# Nanobody design against an Oscillospiraceae single-stranded DNA-binding protein

The target was single-stranded DNA-binding protein from Oscillospiraceae.

Target sequence: MNSVNIMGRIATDLTLRPVRSSAGVVLNFRVAVDRYAGGGKVTDFIRCTAWGKTAERICTYLTKGNMIAISGSLTTGEYIDRNNIRRFTTDVFVKDFYFTGDKFRRSNEQNSPVYDDLSDFEEV

Starting nanobody, numbered sequentially like the target: QVQLVESGGGLVRTGGSLRLSCAASGSNLGYAIWKWYRQAPGLQREWIATIYVRGMIIYASSVEGRFTGSRENEETVYLYLNNLEPEDTAVYYCEVEDLMLDESYWGQGTQVTVSS

Every structure and binding outcome described here was predicted by computation, and none was measured.

## The loops around target E56

The first variant combined Y52I and R54L. Binder Y52 had packed against target L16 and E56 and hydrogen-bonded to E56, while binder R54 bonded to the target backbone at C59, T60 and L62. This was probably a far worse binder than the starting design. No reliable pose emerged, perhaps because aliphatic side chains cannot make those bonds.

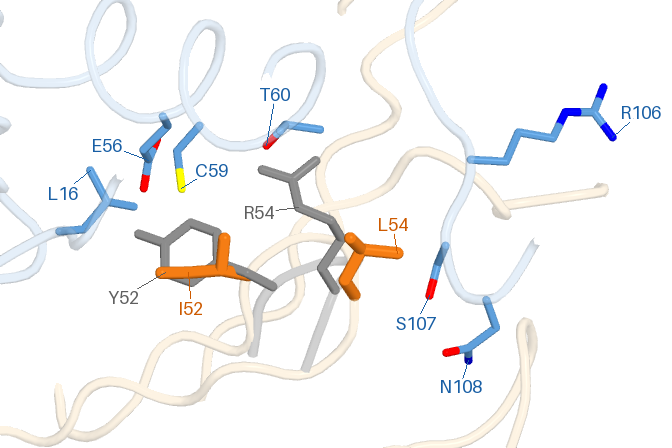
Y52I and R54L overlaid on the earlier pose near target L16, E56, C59 and T60, with old side chains gray, new ones orange and target residues blue. Each close-up shows one of several predicted models, with close polar atoms joined by dashes; the description keeps to bonds found in a majority of the models.

Next, Y52I was paired with L99G. Binder L99 had lain against target K53, E56, R57, T60 and Y61. With this variant, binding was expected to fall sharply. The pose was again uncertain, and glycine would leave that broad helical patch uncovered.

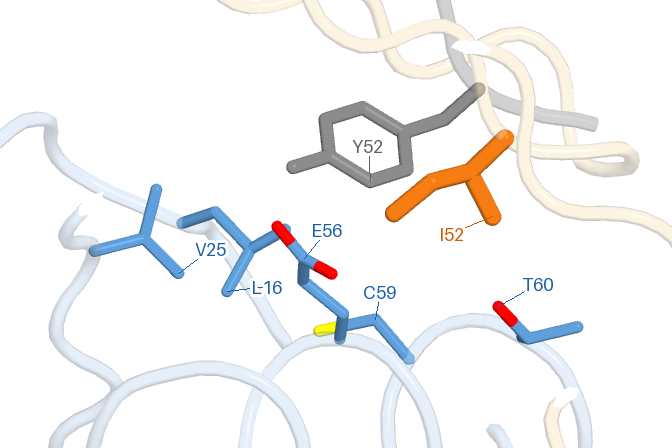
Y52I beside target L16, V25 and E56.

I33V and K35L altered CDR1, where I33 grazed target E56 and T60 and K35 formed a salt bridge with E56. The change was predicted to hurt binding badly. No dependable pose was found; removing the acid's charge partner seemed likelier to matter than trimming I33.

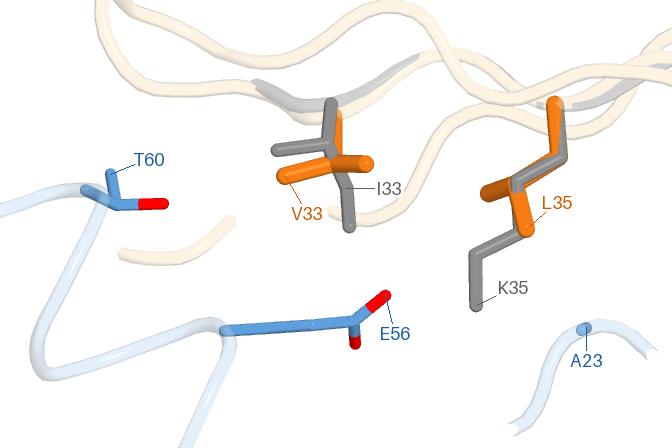
I33V and K35L overlaid on the earlier pose near target E56 and T60.

L99Q and M100V replaced CDR3's helix-packing leucine and a methionine that contacted target Y61 and F104. The result was probably a worse binder. Binder Q99 retained only target Y61, which V100 merely brushed, suggesting too little hydrophobic cover. The starting design remained the incumbent.

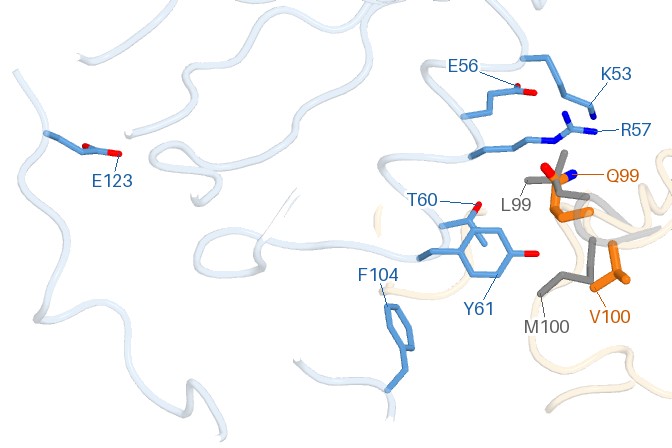
L99Q and M100V beside target R57, T60, Y61 and F104.

## The flanks at target L16 and C59–L62

Y31K came with M56Q. Binder Y31 had contacted target Y61, R105 and R106, and binder M56 had rested on target T15, L16 and C59. Binding was expected to increase, and this variant became the incumbent. Binder K31 packed against target T60 and Y61, while Q56 hydrogen-bonded to the target's L16 backbone and binder I58 also reached L16. An amide suits exposed backbone, though either mutation could have supplied the gain.

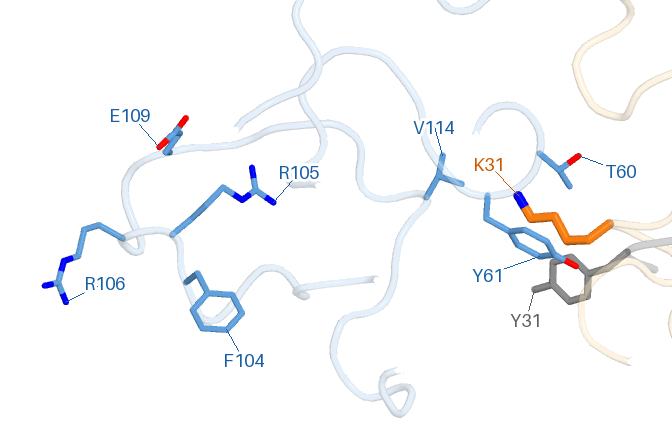
Y31K beside target T60, Y61, R105 and R106.

R54K and D98Y changed the binder's backbone-bonding arginine and an aspartate that grazed target Y61. The pair was predicted to hurt binding. K54 kept bonds to target C59 and L62, but Y98 found no stable contact, and binder D102 lost its salt bridge to target R57. The tyrosine may have disturbed CDR3.

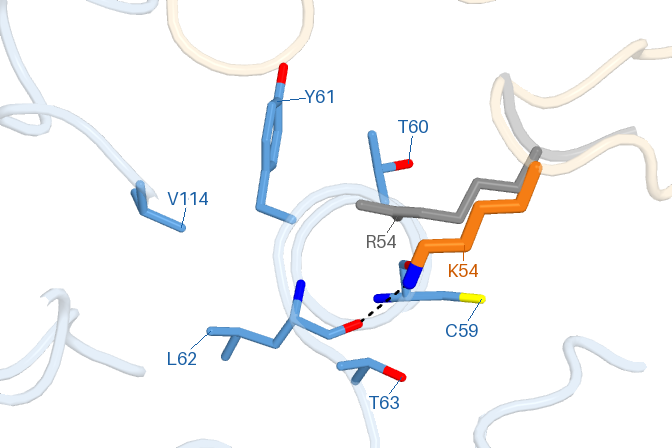
R54K beside target C59, T60 and L62.

Q56Y and I58W enlarged two CDR2 residues that packed on target L16, with I58 also touching P18. This was probably a much poorer binder. It had no credible pose, possibly because two aromatic rings crowded this edge and displaced the glutamine's hydrogen bond.

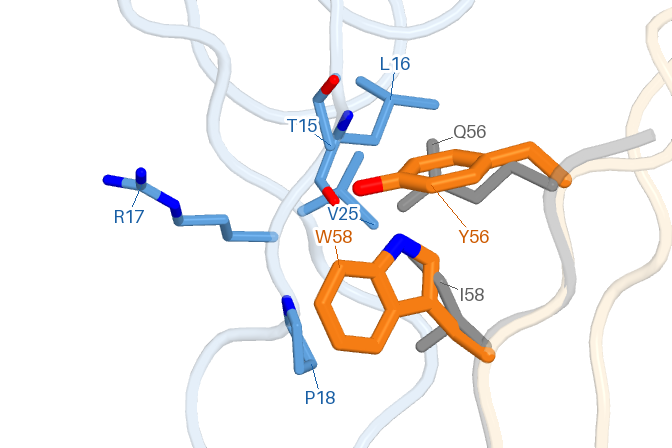
Q56Y and I58W overlaid on the earlier pose near target L16 and P18.

Y52M and R54G revisited the binder's hydrogen bonds to target E56 and the C59–L62 backbone. Binding was expected to drop steeply relative to the incumbent. No pose could be trusted, consistent with losing both polar anchors at once.

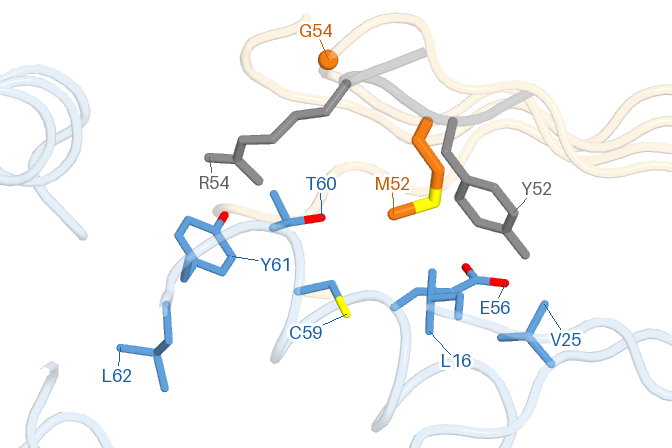
Y52M and R54G near target L16, E56, C59 and L62.

R54H was combined with E97F, which removed a glutamate that paired with target K53 but sat near the like-charged target E56. The change was predicted to weaken binding. Binder H54 only packed on target C59, and F97 on target K53. Packing apparently did not repay the lost hydrogen bonds and salt bridge.

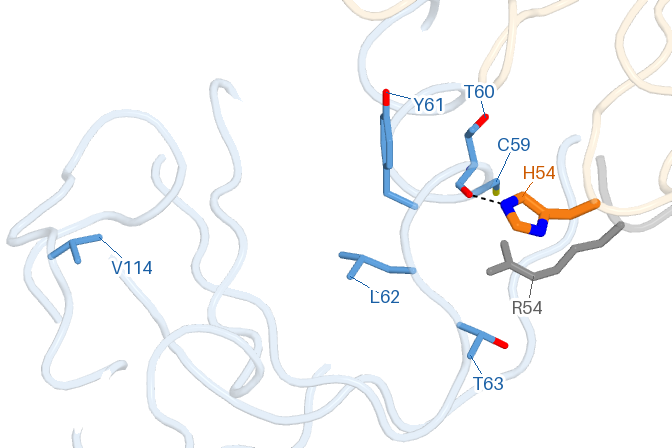
R54H beside target C59, T60 and L62.

V53A, at a binder residue just touching target T60, accompanied another R54K at the backbone-bonding arginine. This was probably a better binder, and it became the incumbent. A53 still grazed the target, while K54 bonded to the backbone of target C59 and L62 and packed on C59 and T60. The contacts did not clearly explain the gain, but R54K's earlier setback now appeared to depend on its partner mutation.

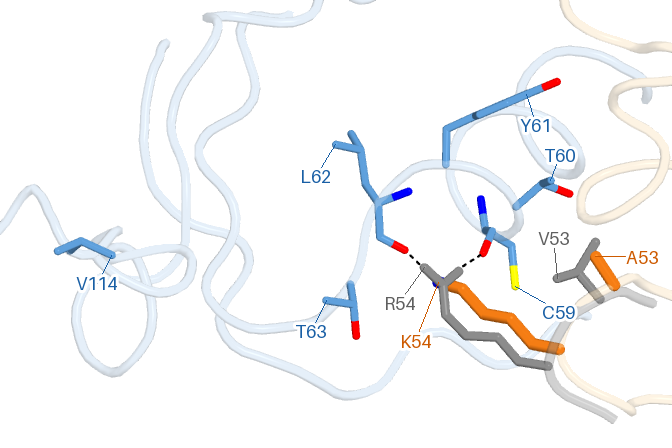
V53A and R54K beside target C59, T60 and L62.

## The periphery and the helix face

N28D and G30A changed two CDR1 residues with no persistent target contact. Binding was expected to stay about level, and the incumbent was kept. Neither replacement engaged the target, which probably explained the indifference.

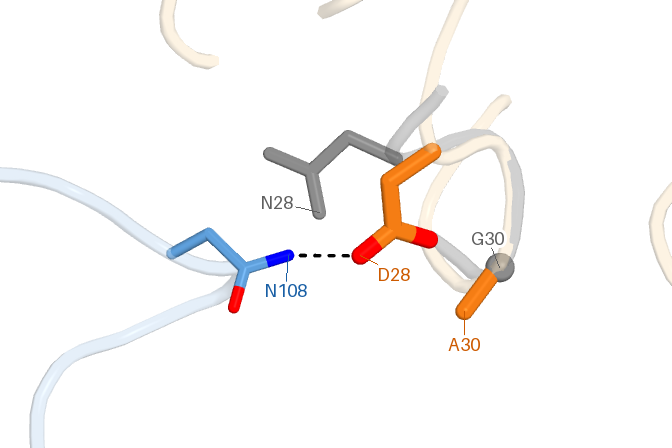
N28D and G30A near target N108, with the old binder overlaid on the new pose.

I58V shortened the binder residue on target L16 and P18, while E97L removed the acid near target E56. The change was predicted to hurt binding. V58 reached only P18, and L97 made no lasting contact. Any relief of charge repulsion seemed insufficient to offset the lost packing.

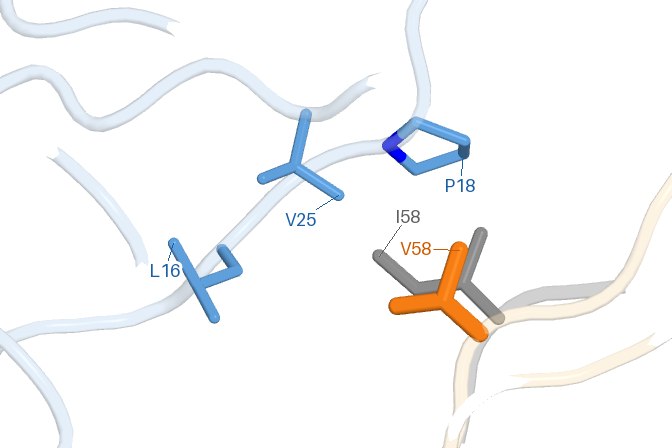
I58V beside target L16 and P18.

I33T and Q56F replaced an isoleucine now packed on target E56 and the glutamine bonded to target L16. This was probably a weaker binder. T33 only skimmed target T60; F56 packed on target L16 and C59 but could not make the hydrogen bond. As with the earlier tyrosine, a ring at binder position 56 may have been a poor exchange.

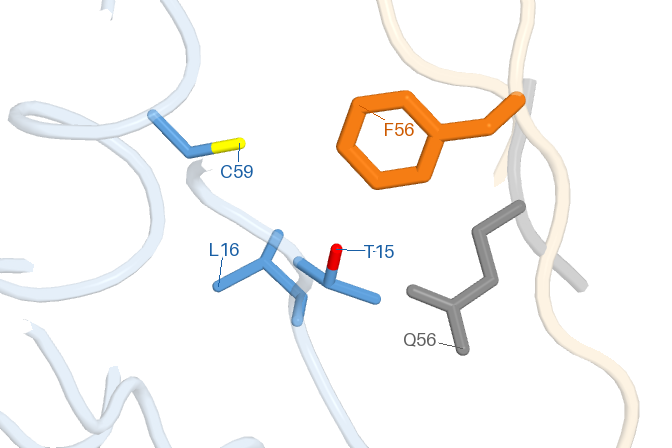
Q56F beside target T15, L16 and C59.

I33F and Y52L changed two binder residues resting on target E56. Binding was expected to decrease greatly. The pose shifted, with F33 against target G52 and E56, and L52 against target V25. The tyrosine's hydrogen bond and binder K54's backbone bonds vanished, suggesting that CDR2 had slipped from its seat.

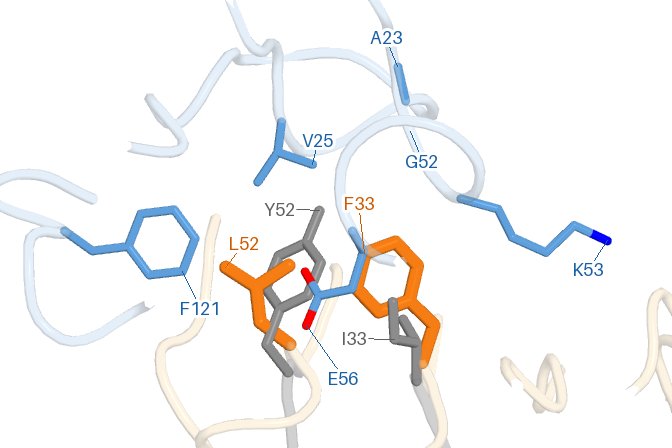
I33F and Y52L near target V25, G52 and E56, with the old binder overlaid on the new pose.

I58R and L99V altered the binder's hydrophobic contacts with target L16 and P18 and with the target helix. The pair was predicted to damage binding severely. No convincing pose remained. Arginine probably suited the nonpolar patch poorly, and valine may have been too short to span the helix.

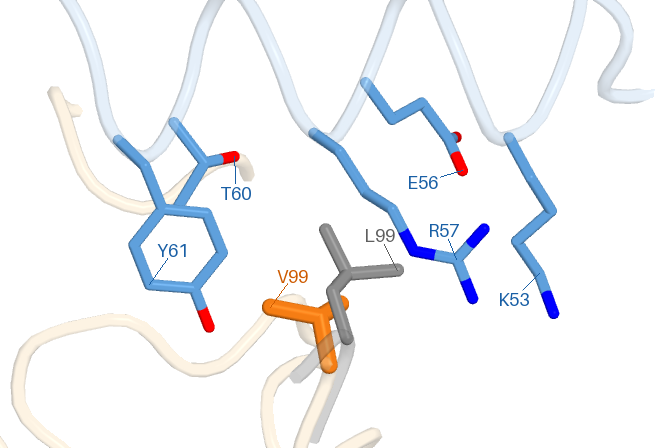
L99V overlaid on the earlier pose near target K53, E56, R57, T60 and Y61.

Y52W and L99E replaced two more binder residues that bordered target E56. This was probably a far worse binder. Its pose was unresolved; tryptophan lacks the tyrosine's hydroxyl, and glutamate would bring another negative charge near the target's acid.

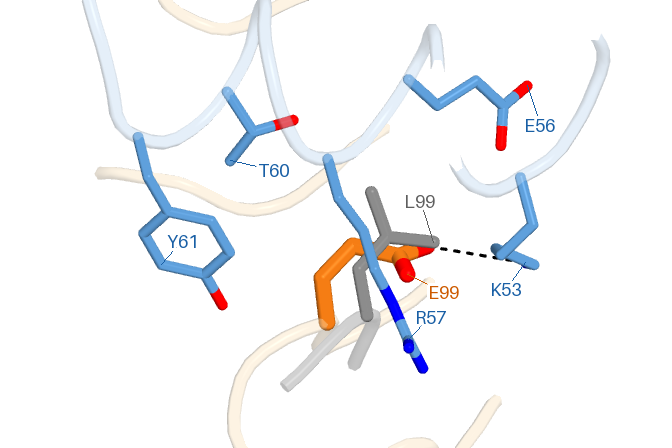
L99E beside target K53, E56 and R57.

I33H and Y52N put polar side chains in place of the isoleucine and tyrosine packed on target E56. Binding was expected to decline sharply. No reliable pose resulted. Asparagine can hydrogen-bond, but probably lacked the reach and flat surface of tyrosine.

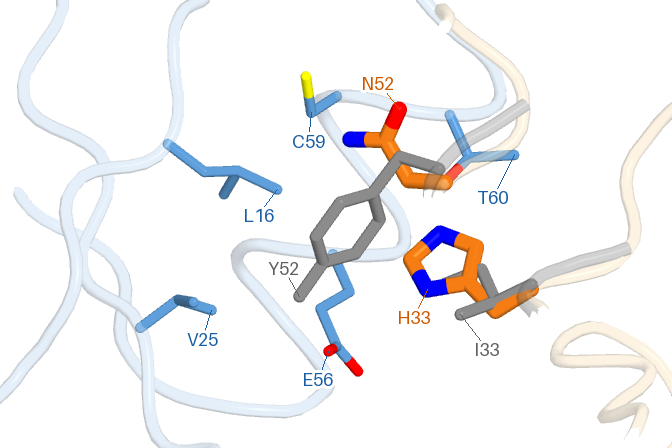
I33H and Y52N overlaid on the earlier pose near target L16 and E56.

I33A trimmed the binder's contact with target E56, and K54Y replaced the lysine bonded to target C59 and L62. The change was predicted to help binding, and the variant became the incumbent. The pose shifted: A33 lost contact, while Y54 packed on target C59, T60 and R105. Binder G30, K31 and A53 gained hydrogen bonds to target S107, R105 and N108, respectively. Engaging this loop may have outweighed the lost lysine bonds and reduced contact with target R57, though neither mutation was tested alone.

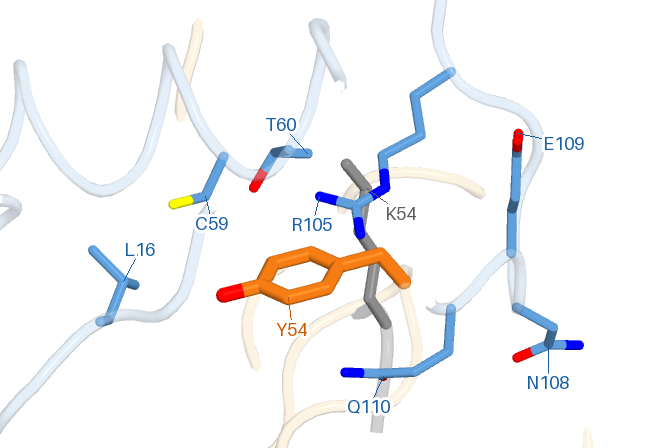
K54Y beside target C59, T60, R105 and N108.

## The resulting interface

That last variant was the best overall. It carried Y31K, I33A, V53A, R54Y and M56Q, and was predicted to bind far better than the start, with a confidently modelled interface.

Final sequence: QVQLVESGGGLVRTGGSLRLSCAASGSNLGKAAWKWYRQAPGLQREWIATIYAYGQIIYASSVEGRFTGSRENEETVYLYLNNLEPEDTAVYYCEVEDLMLDESYWGQGTQVTVSS

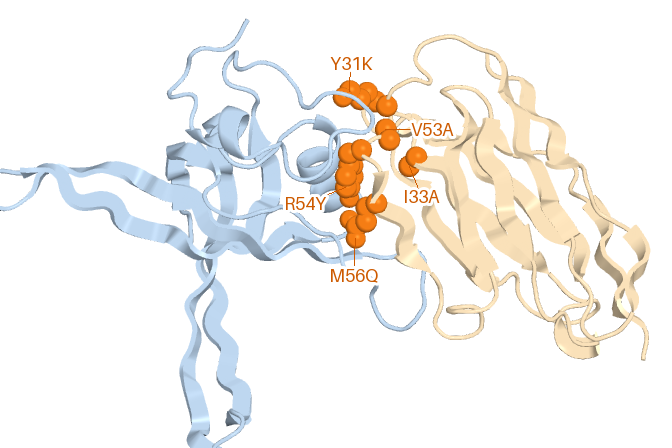
The final complex, with the target pale blue, the binder pale orange and side chains that differ from the start as orange spheres.

## What this target wants

The predictions favored surrounding target E56 with a positive charge at binder K35 and a hydrogen-bonding ring at binder Y52, while binder L99 covered the neighboring helix. Every variant replacing one of these fared worse, although each carried a second mutation. Binder E97 and D102 supplied charge partners for target K53, and framework W47 and S61 held the target loop around S21.

At target L16, the predictions favored glutamine at binder position 56, with isoleucine retained at 58. Binder position 54 accepted either a long backbone-bonding cation or, alongside A33, a tyrosine reaching target R105. Small residues at binder positions 33 and 53 and lysine at 31 accompanied the gains.

The modelled results argued against aromatic bulk at binder positions 56 and 58, shorter or polar residues at 99, hydrophobic replacements for K35 or E97, and giving up Y52.